# Editing a minibinder against a YhcU family protein

Target, a YhcU family protein from Bacillaceae: MKIMYAVTPEQENYMHYLLHYFYTDIFPYYFDDEQIRQFEELGILSLDHEHVTYNGTMKEAFQIISALQSLITVIEHIGEHGEHEQYEWLFERNQNILARHGITFPFQARQFTRKRVLPCSMYVPATSQWVM

Starting minibinder, 64 residues: RIFNKDFKKDLSDEEIKELLKLGKKGDEEAAFLILQNLTDDKSTDEQVEKGFEVAMAYRKDYKQ

In silico complex, binder last:
């Protein structure tokens, strides 16, 4: 089942890019392959709601994009500074925006303080994604 | 700087216009302020469309 937003194809593709970015460029540095596989099964960061067909507005799509992009930025800053306390309020704010749109992101800021040097074996950074 | 608690302010239309201009040039603080401030009911569709442009310009790695 799909959620359709009143946006251009480029804007829609960008939203899906951001959703996928967590799986390719974020989660592999903090979680193992088994956990990430479980996130996929649980529908974490999914727009495809099992029982609902939904026509979203452009403003709703922008709220989702804003929250996703803000969370990526916050997580990158948490990892760079190795601390999470000053970012918790902003992390939670954007997490709640996603929740209002039915998008599950069940993490805590402190889970992103220790970025590994190498990703787990299942996923690679987006810049390397095309090397199969 | 962009992560302190007073980043969310009542922005005038002129302030939003200036932030959109700066964000489109890749200014991280301006982009983030736009992302946080155009998500309410007061924003226009035109402002939101410009917000999309800022978001996509800021994430330069999107085009891969």
């Amino acid at each position: 089942m799909k959620i359709m937003y009143a946006v251009t194809p480029e804007q829609e593709n960008y939203m899906h890019y951001l959703l996928h970015y967590f799986y390719t460029d974020i989660f592999p540095y903090y979680f193992d392959d088994e956990q990430i596989r479980q996130f996929e099964e649980l529908g974490i960061l999914s727009l495809d709601h099992e029982h609902v067909t939904y026509n979203g507005t452009m403003k709703e799509a922008f709220q989702i994009i804003s929250a996703l992009q803000s969370l990526i930025t916050v997580i990158e800053h948490i990892g760079e500074h190795g601390e999470h306390e000053q970012y918790e309020w902003l992390f939670e704010r954007n997490q709640n925006i996603l929740a209002r749109h039915g998008i599950t992101f069940p993490f805590q800021a402190r889970q992103f303080t220790r970025k590994r040097v190498l990703p787990c074996s299942m996923y690679v950074p987006a810049t390397s994604q095309w090397v199969m | 700087r962009i992560f302190n608690k007073d980043f969310k302010k009542d922005l005038s239309d002129e302030e939003i216009k200036e932030l959109l201009k700066l964000g489109k040039k890749g200014d991280e603080e301006a982009a983030f302020l736009i992302l946080q401030n155009l998500t309410d009911d007061k924003s226009t569709d035109e402002q939101v469309e410009k917000g999309f442009e800022v978001a996509m310009a800021y994430r330069k790695d999107y085009k891969q």

The site was mostly helical. Target M58, F62 and I65 offered a nonpolar patch to the binder's second and third helices. To one side lay target Y14 and Y17; to the other, polar S70, R93 and N94 adjoined Y87, W89 and L90. All structures and binding effects described here were predicted by computation, not measured in a laboratory.

Each candidate was made from the parent, meaning the best design so far. Edits always name binder residues.

## Candidate 1: Q36→L

Once Q36→L was introduced, the predicted interaction with the target remained about the same. In helix 2, the glutamine had hydrogen-bonded to target S70, R93 and N94. Leucine kept only the backbone bond to R93 but rested against target L90, while binder T39 gained a bond to R93. These gains may have offset the losses. The parent was retained.

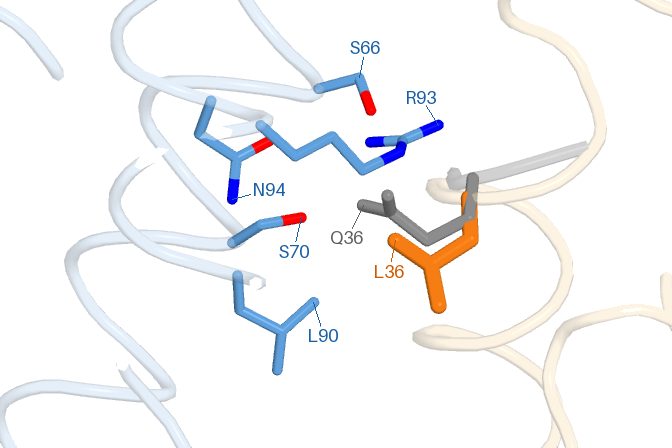
Q36→L near target S70, L90, R93 and N94, with the old side chain gray, the new one orange and target residues blue. Dashes in these pictures mark polar contacts in a single prediction; the text counts only contacts that most of the models share.

## Candidate 2: D45→L + M56→E + Y62→F

The D45→L + M56→E + Y62→F variant's predicted affinity decreased sharply. In the parent, D45 had contacted target M58, M56 had met target E10 and Y14, and Y62 had lain against target N13, Y14 and Y17. The variant could not be placed reliably. A glutamate beside target E10 may have caused repulsion, but that edit was not isolated.

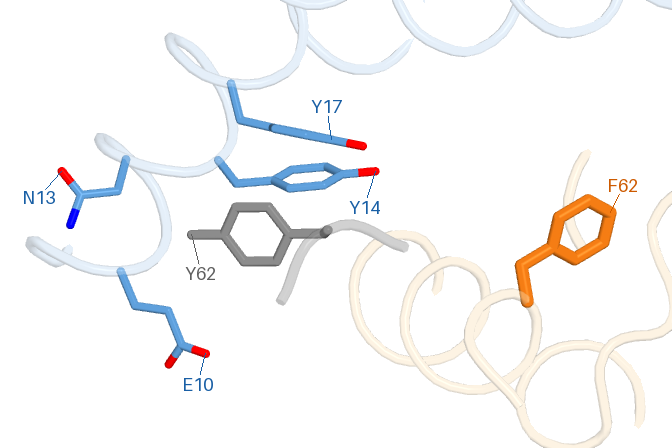
Y62→F near target N13, Y14 and Y17, with the variant laid onto the parent's pose.

## Candidate 3: N4→D + Q36→N + D40→N

With N4→D + Q36→N + D40→N in place, the binder was predicted to roughly match the parent, which was kept. Asparagine, a shorter amide, preserved the hydrogen bonds from position 36 to target S70, R93 and N94. In the binder's loops, position 4 only grazed the target and position 40 made no lasting contact, before or after.

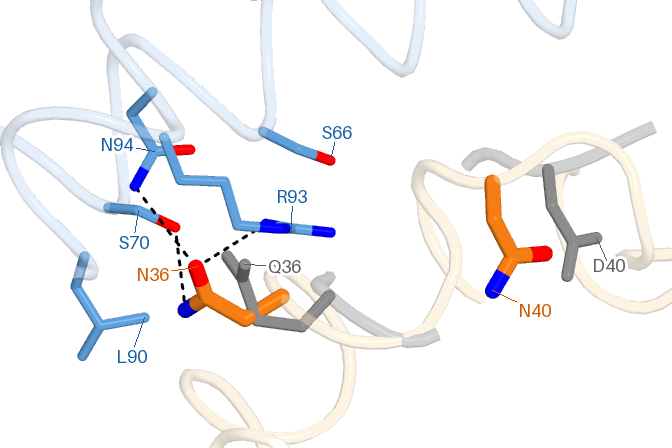
Q36→N and D40→N, shown with target S70, R93 and N94.

## Candidate 4: Q36→S + G51→A

Q36→S + G51→A left the binder's modelled hold looser than the parent's. No dependable bound structure emerged. Serine may have been too short to bridge target S70, R93 and N94, or the added methyl in helix 3 may have crowded target F62, which the glycine had only brushed.

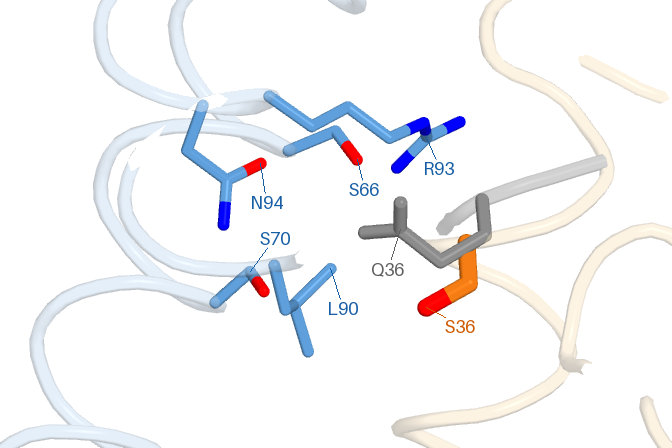
Q36→S beside target S70, R93 and N94.

## Candidate 5: T39→S

For the T39→S variant, the interface was predicted to bind better, and it became the parent. This helix 2 position kept its packing and backbone hydrogen bond with target Q63 and now also met target F62. Binder D41 gained a backbone bond to target K59 and binder F52 reached target M58, although binder F3 lost target V74. Removing threonine's methyl probably let the helix settle more comfortably.

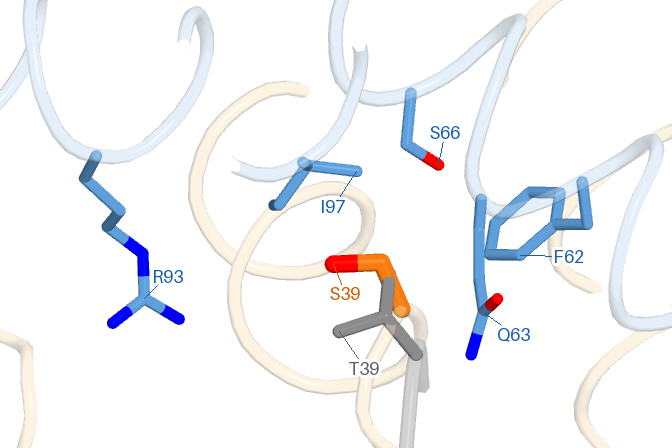
T39→S among target F62, Q63, S66 and R93.

## Candidate 6: F32→H + Y62→W

Once F32→H + Y62→W was introduced, the computed interaction was essentially unaltered, and the parent stood. In helix 2, histidine gave up phenylalanine's packing with target T73 and L90 but hydrogen-bonded to target S70, perhaps in compensation. In helix 4, tryptophan still lay against target Y14 and Y17, without the N13 contact or the bond to Y14's backbone.

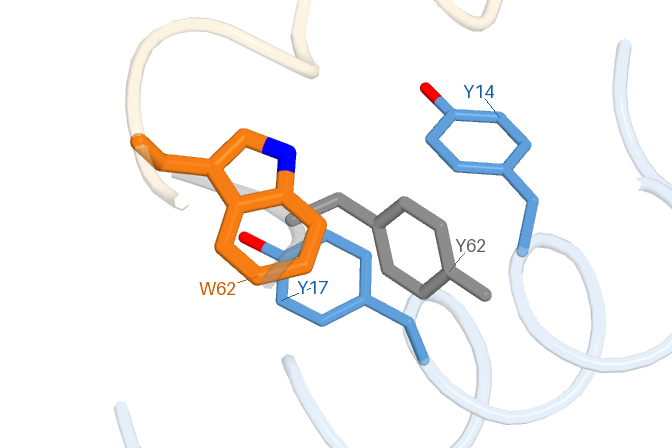
Y62→W beside target Y14 and Y17, with the old binder laid onto the new pose.

## Candidate 7: F32→R + V48→S

The F32→R + V48→S variant's expected affinity fell steeply. Binder F32 had covered target S70, T73 and L90, while V48 in helix 3 had sat against target M58, K59 and F62. The variant's placement was uncertain, but putting charged or polar groups at two hydrophobic contacts plausibly made burial costly.

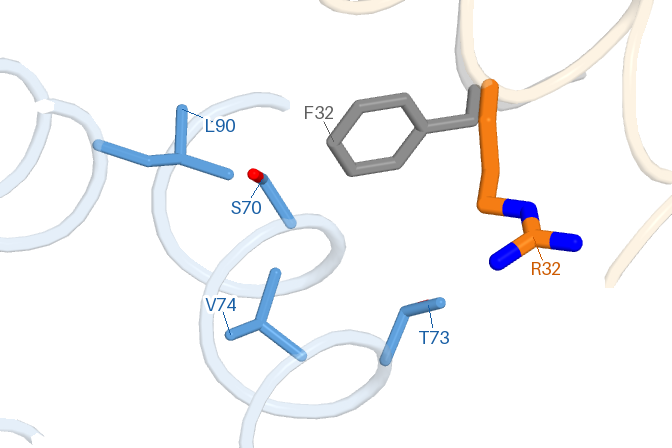
F32→R near target S70, T73, V74 and L90.

## Candidate 8: F32→Q + S39→T

With F32→Q + S39→T in place, the binder underperformed the parent in the prediction. Glutamine touched and hydrogen-bonded to target T73 but no longer covered target S70 and L90. Restored threonine lacked serine's contact with target F62, and binder D41 lost its backbone bond to target K59. Since this reversed an earlier gain, the decline could not be assigned to glutamine alone.

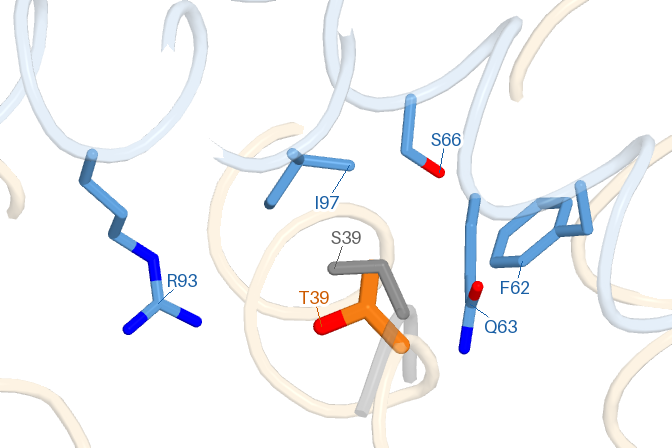
S39→T among target F62, Q63, S66 and R93.

## Candidate 9: Q36→H

Q36→H left the predicted hold about as it was and was not carried forward. The side-chain bonds to target S70, R93 and N94 gave way to ring packing against target W89 and R93, with a backbone bond to R93. Binder S39 also bonded to that arginine. As with leucine, new contacts seemed to replace the amide's contribution.

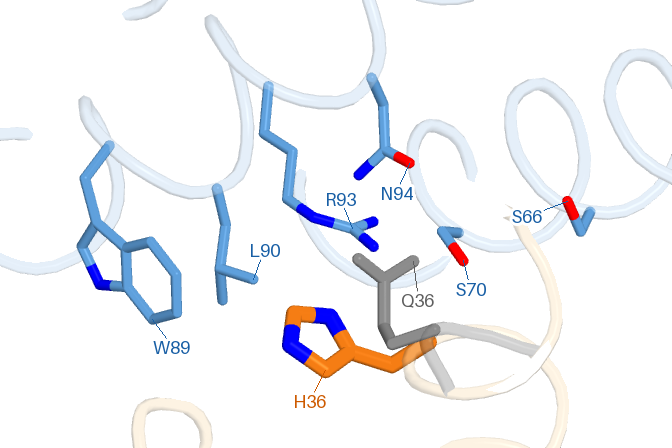
Q36→H beside target S70, W89, R93 and N94.

## Candidate 10: N4→Y + F7→I

For the N4→Y + F7→I variant, modelled binding was hardly different, so the parent stayed. In the N-terminal loop, isoleucine met target W89 and L90 as phenylalanine had, suggesting that a ring was unnecessary there. Tyrosine added packing against target Y87 and L90, without a net benefit for the pair.

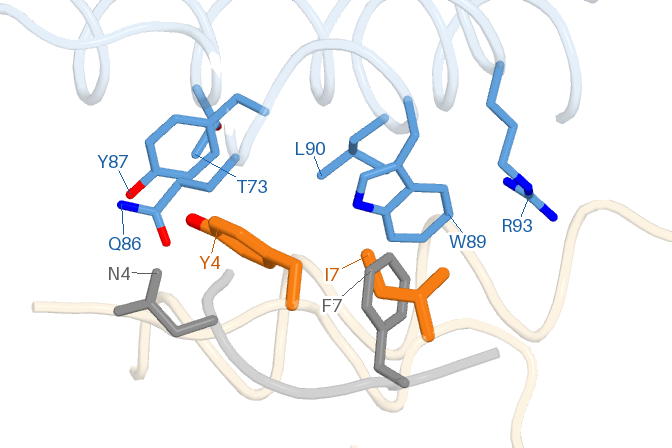
N4→Y and F7→I near target Y87, W89 and L90.

## Candidate 11: N37→E + D40→S

Once N37→E + D40→S was introduced, the predicted interaction strengthened, and both edits were carried forward. Position 37 had no persistent target contact in either form, and position 40 only skimmed target K59 and Q63. Nearby, binder S39 and the backbone of L35 gained hydrogen bonds to target S66, each losing some packing. The benefit may therefore have been indirect, and neither edit could be credited alone.

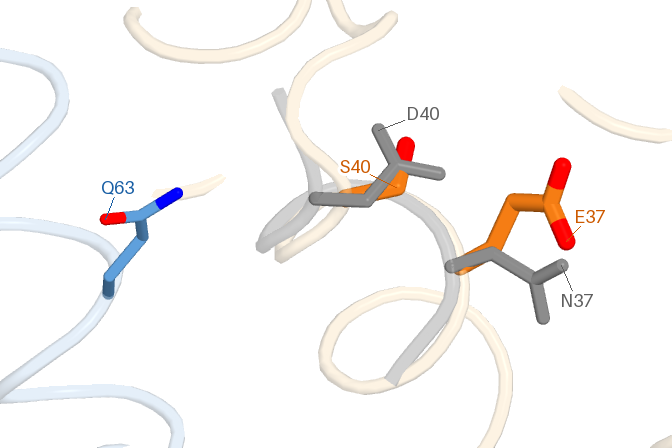
N37→E and D40→S, shown with target Q63.

## Candidate 12: F32→L + L38→R + F52→L

The F32→L + L38→R + F52→L variant's computed affinity decreased greatly. Binder F52, in helix 3, had spanned target V7, Q11, M58, A61, F62 and I65; leucine reached only M58 and F62. Leucine at 32 kept target S70 but lost T73, V74 and L90, and arginine at 38 scarcely met target F62, where leucine had packed. Thinner hydrophobic packing across all three positions was the likely cause.

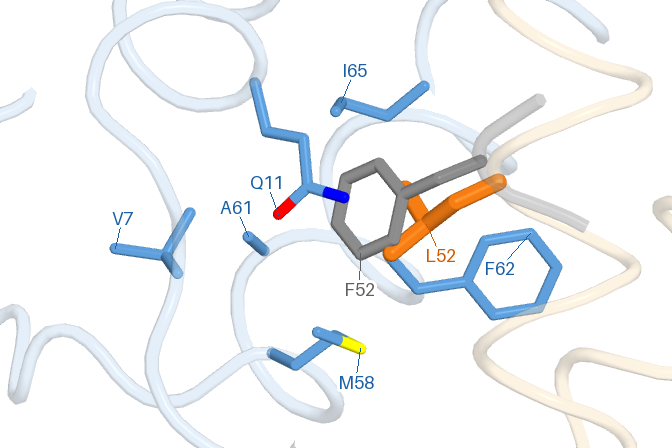
F52→L among target V7, Q11, M58, A61, F62 and I65.

## Candidate 13: Q36→H

With Q36→H in place on the newer parent, the binder was expected to perform about equally, and the edit was left out. Histidine again traded side-chain hydrogen bonds for packing with target W89 and R93. Binder S39 switched its bond from target S66 to R93, while binder L35 lost its bond to S66.

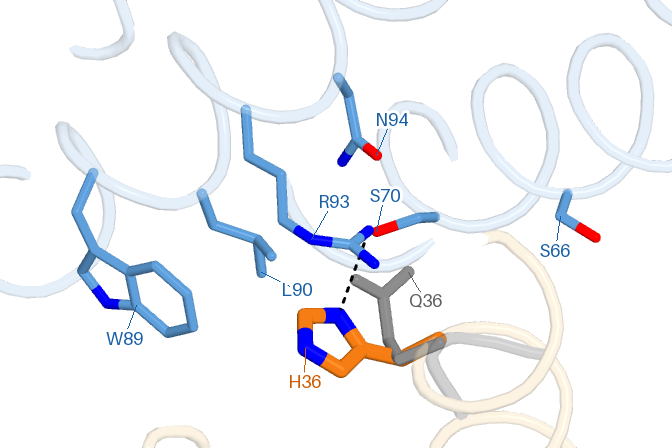
Q36→H near target S66, W89 and R93.

## Candidate 14: D10→E

D10→E left the modelled hold much like the parent's and was not adopted. Neither acid made a sustained target contact from this binder loop, so lengthening the side chain at the same charge presumably had little to affect.

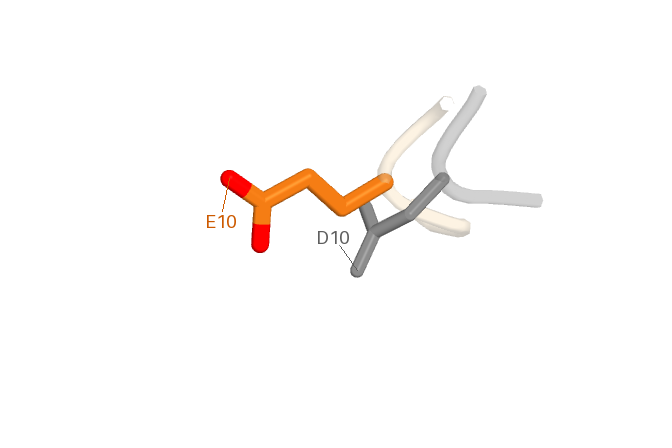
D10→E on the binder, with no target residue near enough to draw.

## Candidate 15: I2→K

For the I2→K variant, the interface was predicted to bind about as well, and the parent remained. Neither residue engaged the target consistently from the N-terminal loop. Neighbouring binder F3 lost contact with target V74 at no evident cost.

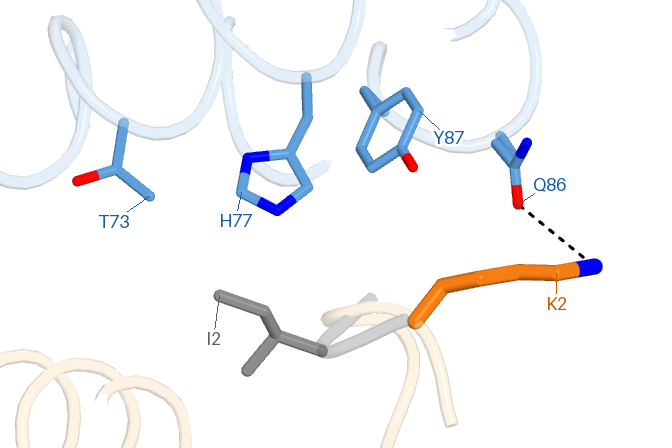
I2→K, shown with target T73, H77, Q86 and Y87.

## Candidate 16: I2→K + K5→Y + L33→R

Once I2→K + K5→Y + L33→R was introduced, the computed interaction grew stronger, making this the parent. The new lysine just brushed target Q86, and binder positions 5 and 33 still lacked stable target contacts. Elsewhere, binder R1 gained a backbone bond to target H81, binder Q36 met target L90, and binder S39 moved its bond from target S66 to R93. The edited residues' own contacts did not explain the gain, and I2→K alone had been neutral.

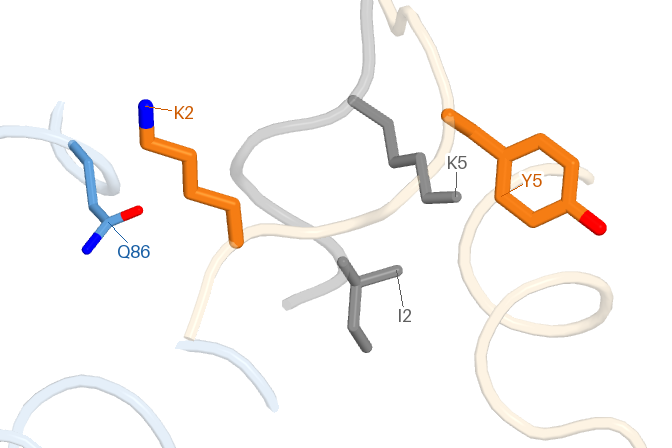
I2→K and K5→Y with target Q86, the old binder laid onto the new pose.

## Candidate 17: L38→Y + S43→D + F52→P

The L38→Y + S43→D + F52→P variant's predicted affinity dropped far below the parent's. No trustworthy pose was obtained. Binder L38 and F52 had both pressed against target F62, and the backbone of binder S43 had bonded to target K59. Proline removed a broadly packed ring and may have disrupted helix 3, though the other edits could also have contributed.

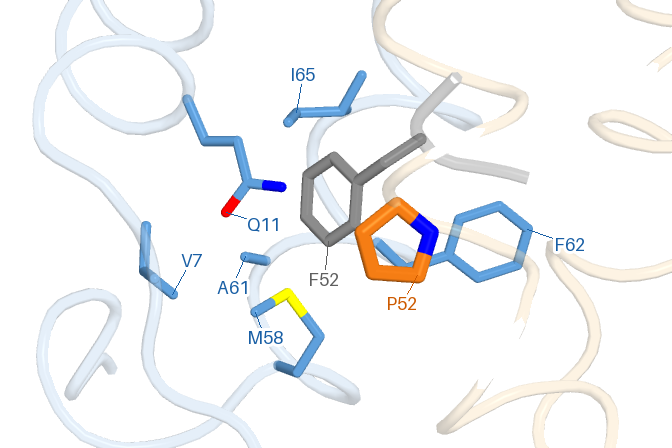
F52→P among target M58, A61, F62 and I65.

## Candidate 18: D41→R

D41→R left the predicted hold looser than the parent's, so aspartate was kept. This loop residue had made a backbone hydrogen bond to target K59 and a side-chain bond to target Q63. Arginine lost both and brought a positive charge close to target R100, probably adding repulsion.

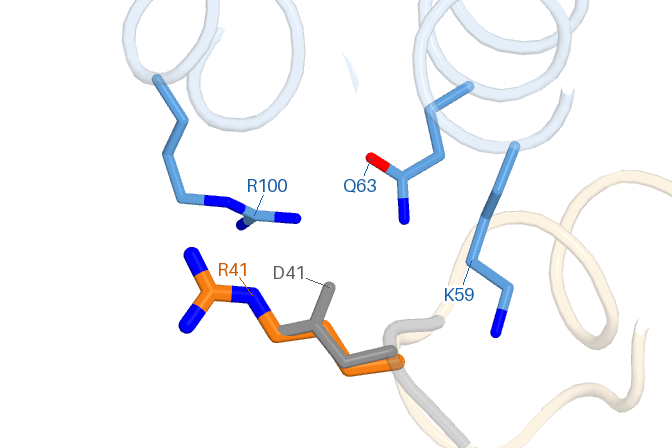
D41→R near target K59, Q63 and R100.

## The resulting design

Candidate 16 was the best overall and was predicted to bind far better than the start. It carried I2→K + K5→Y + L33→R + N37→E + T39→S + D40→S.

Final sequence: RKFNYDFKKDLSDEEIKELLKLGKKGDEEAAFRILQELSSDKSTDEQVEKGFEVAMAYRKDYKQ

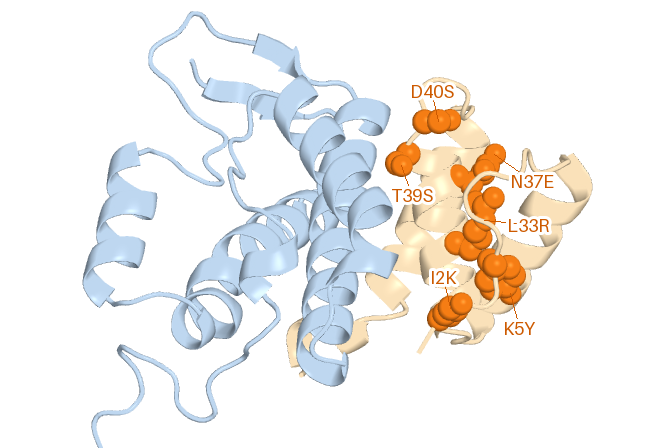
The whole final complex, with the target pale blue, the binder pale orange and side chains that differ from the start as orange spheres.

## What this target wanted from a binder

The predictions favored hydrophobic cover for the patch around target M58 and F62, supplied by binder L35, L38, V48 and F52, and a ring at binder 32 near target S70. Binder F3 and F7 covered the region of target Y87, W89 and L90, while binder M56 and Y62 met the region of target Y14 and Y17. These preferences rested on contacts and combined edits.

Single edits supported serine over threonine at binder 39 and aspartate over arginine at 41. Binder 36 accepted either an amide for hydrogen bonding or leucine or histidine for packing. Grouped edits at positions with little direct contact also improved predicted binding.

The predictions disfavored positive charge near target R100, and combinations that shrank binder F52 or replaced it with proline, put charged or small polar groups at the binder's hydrophobic contacts, or paired serine at 36 with alanine at 51.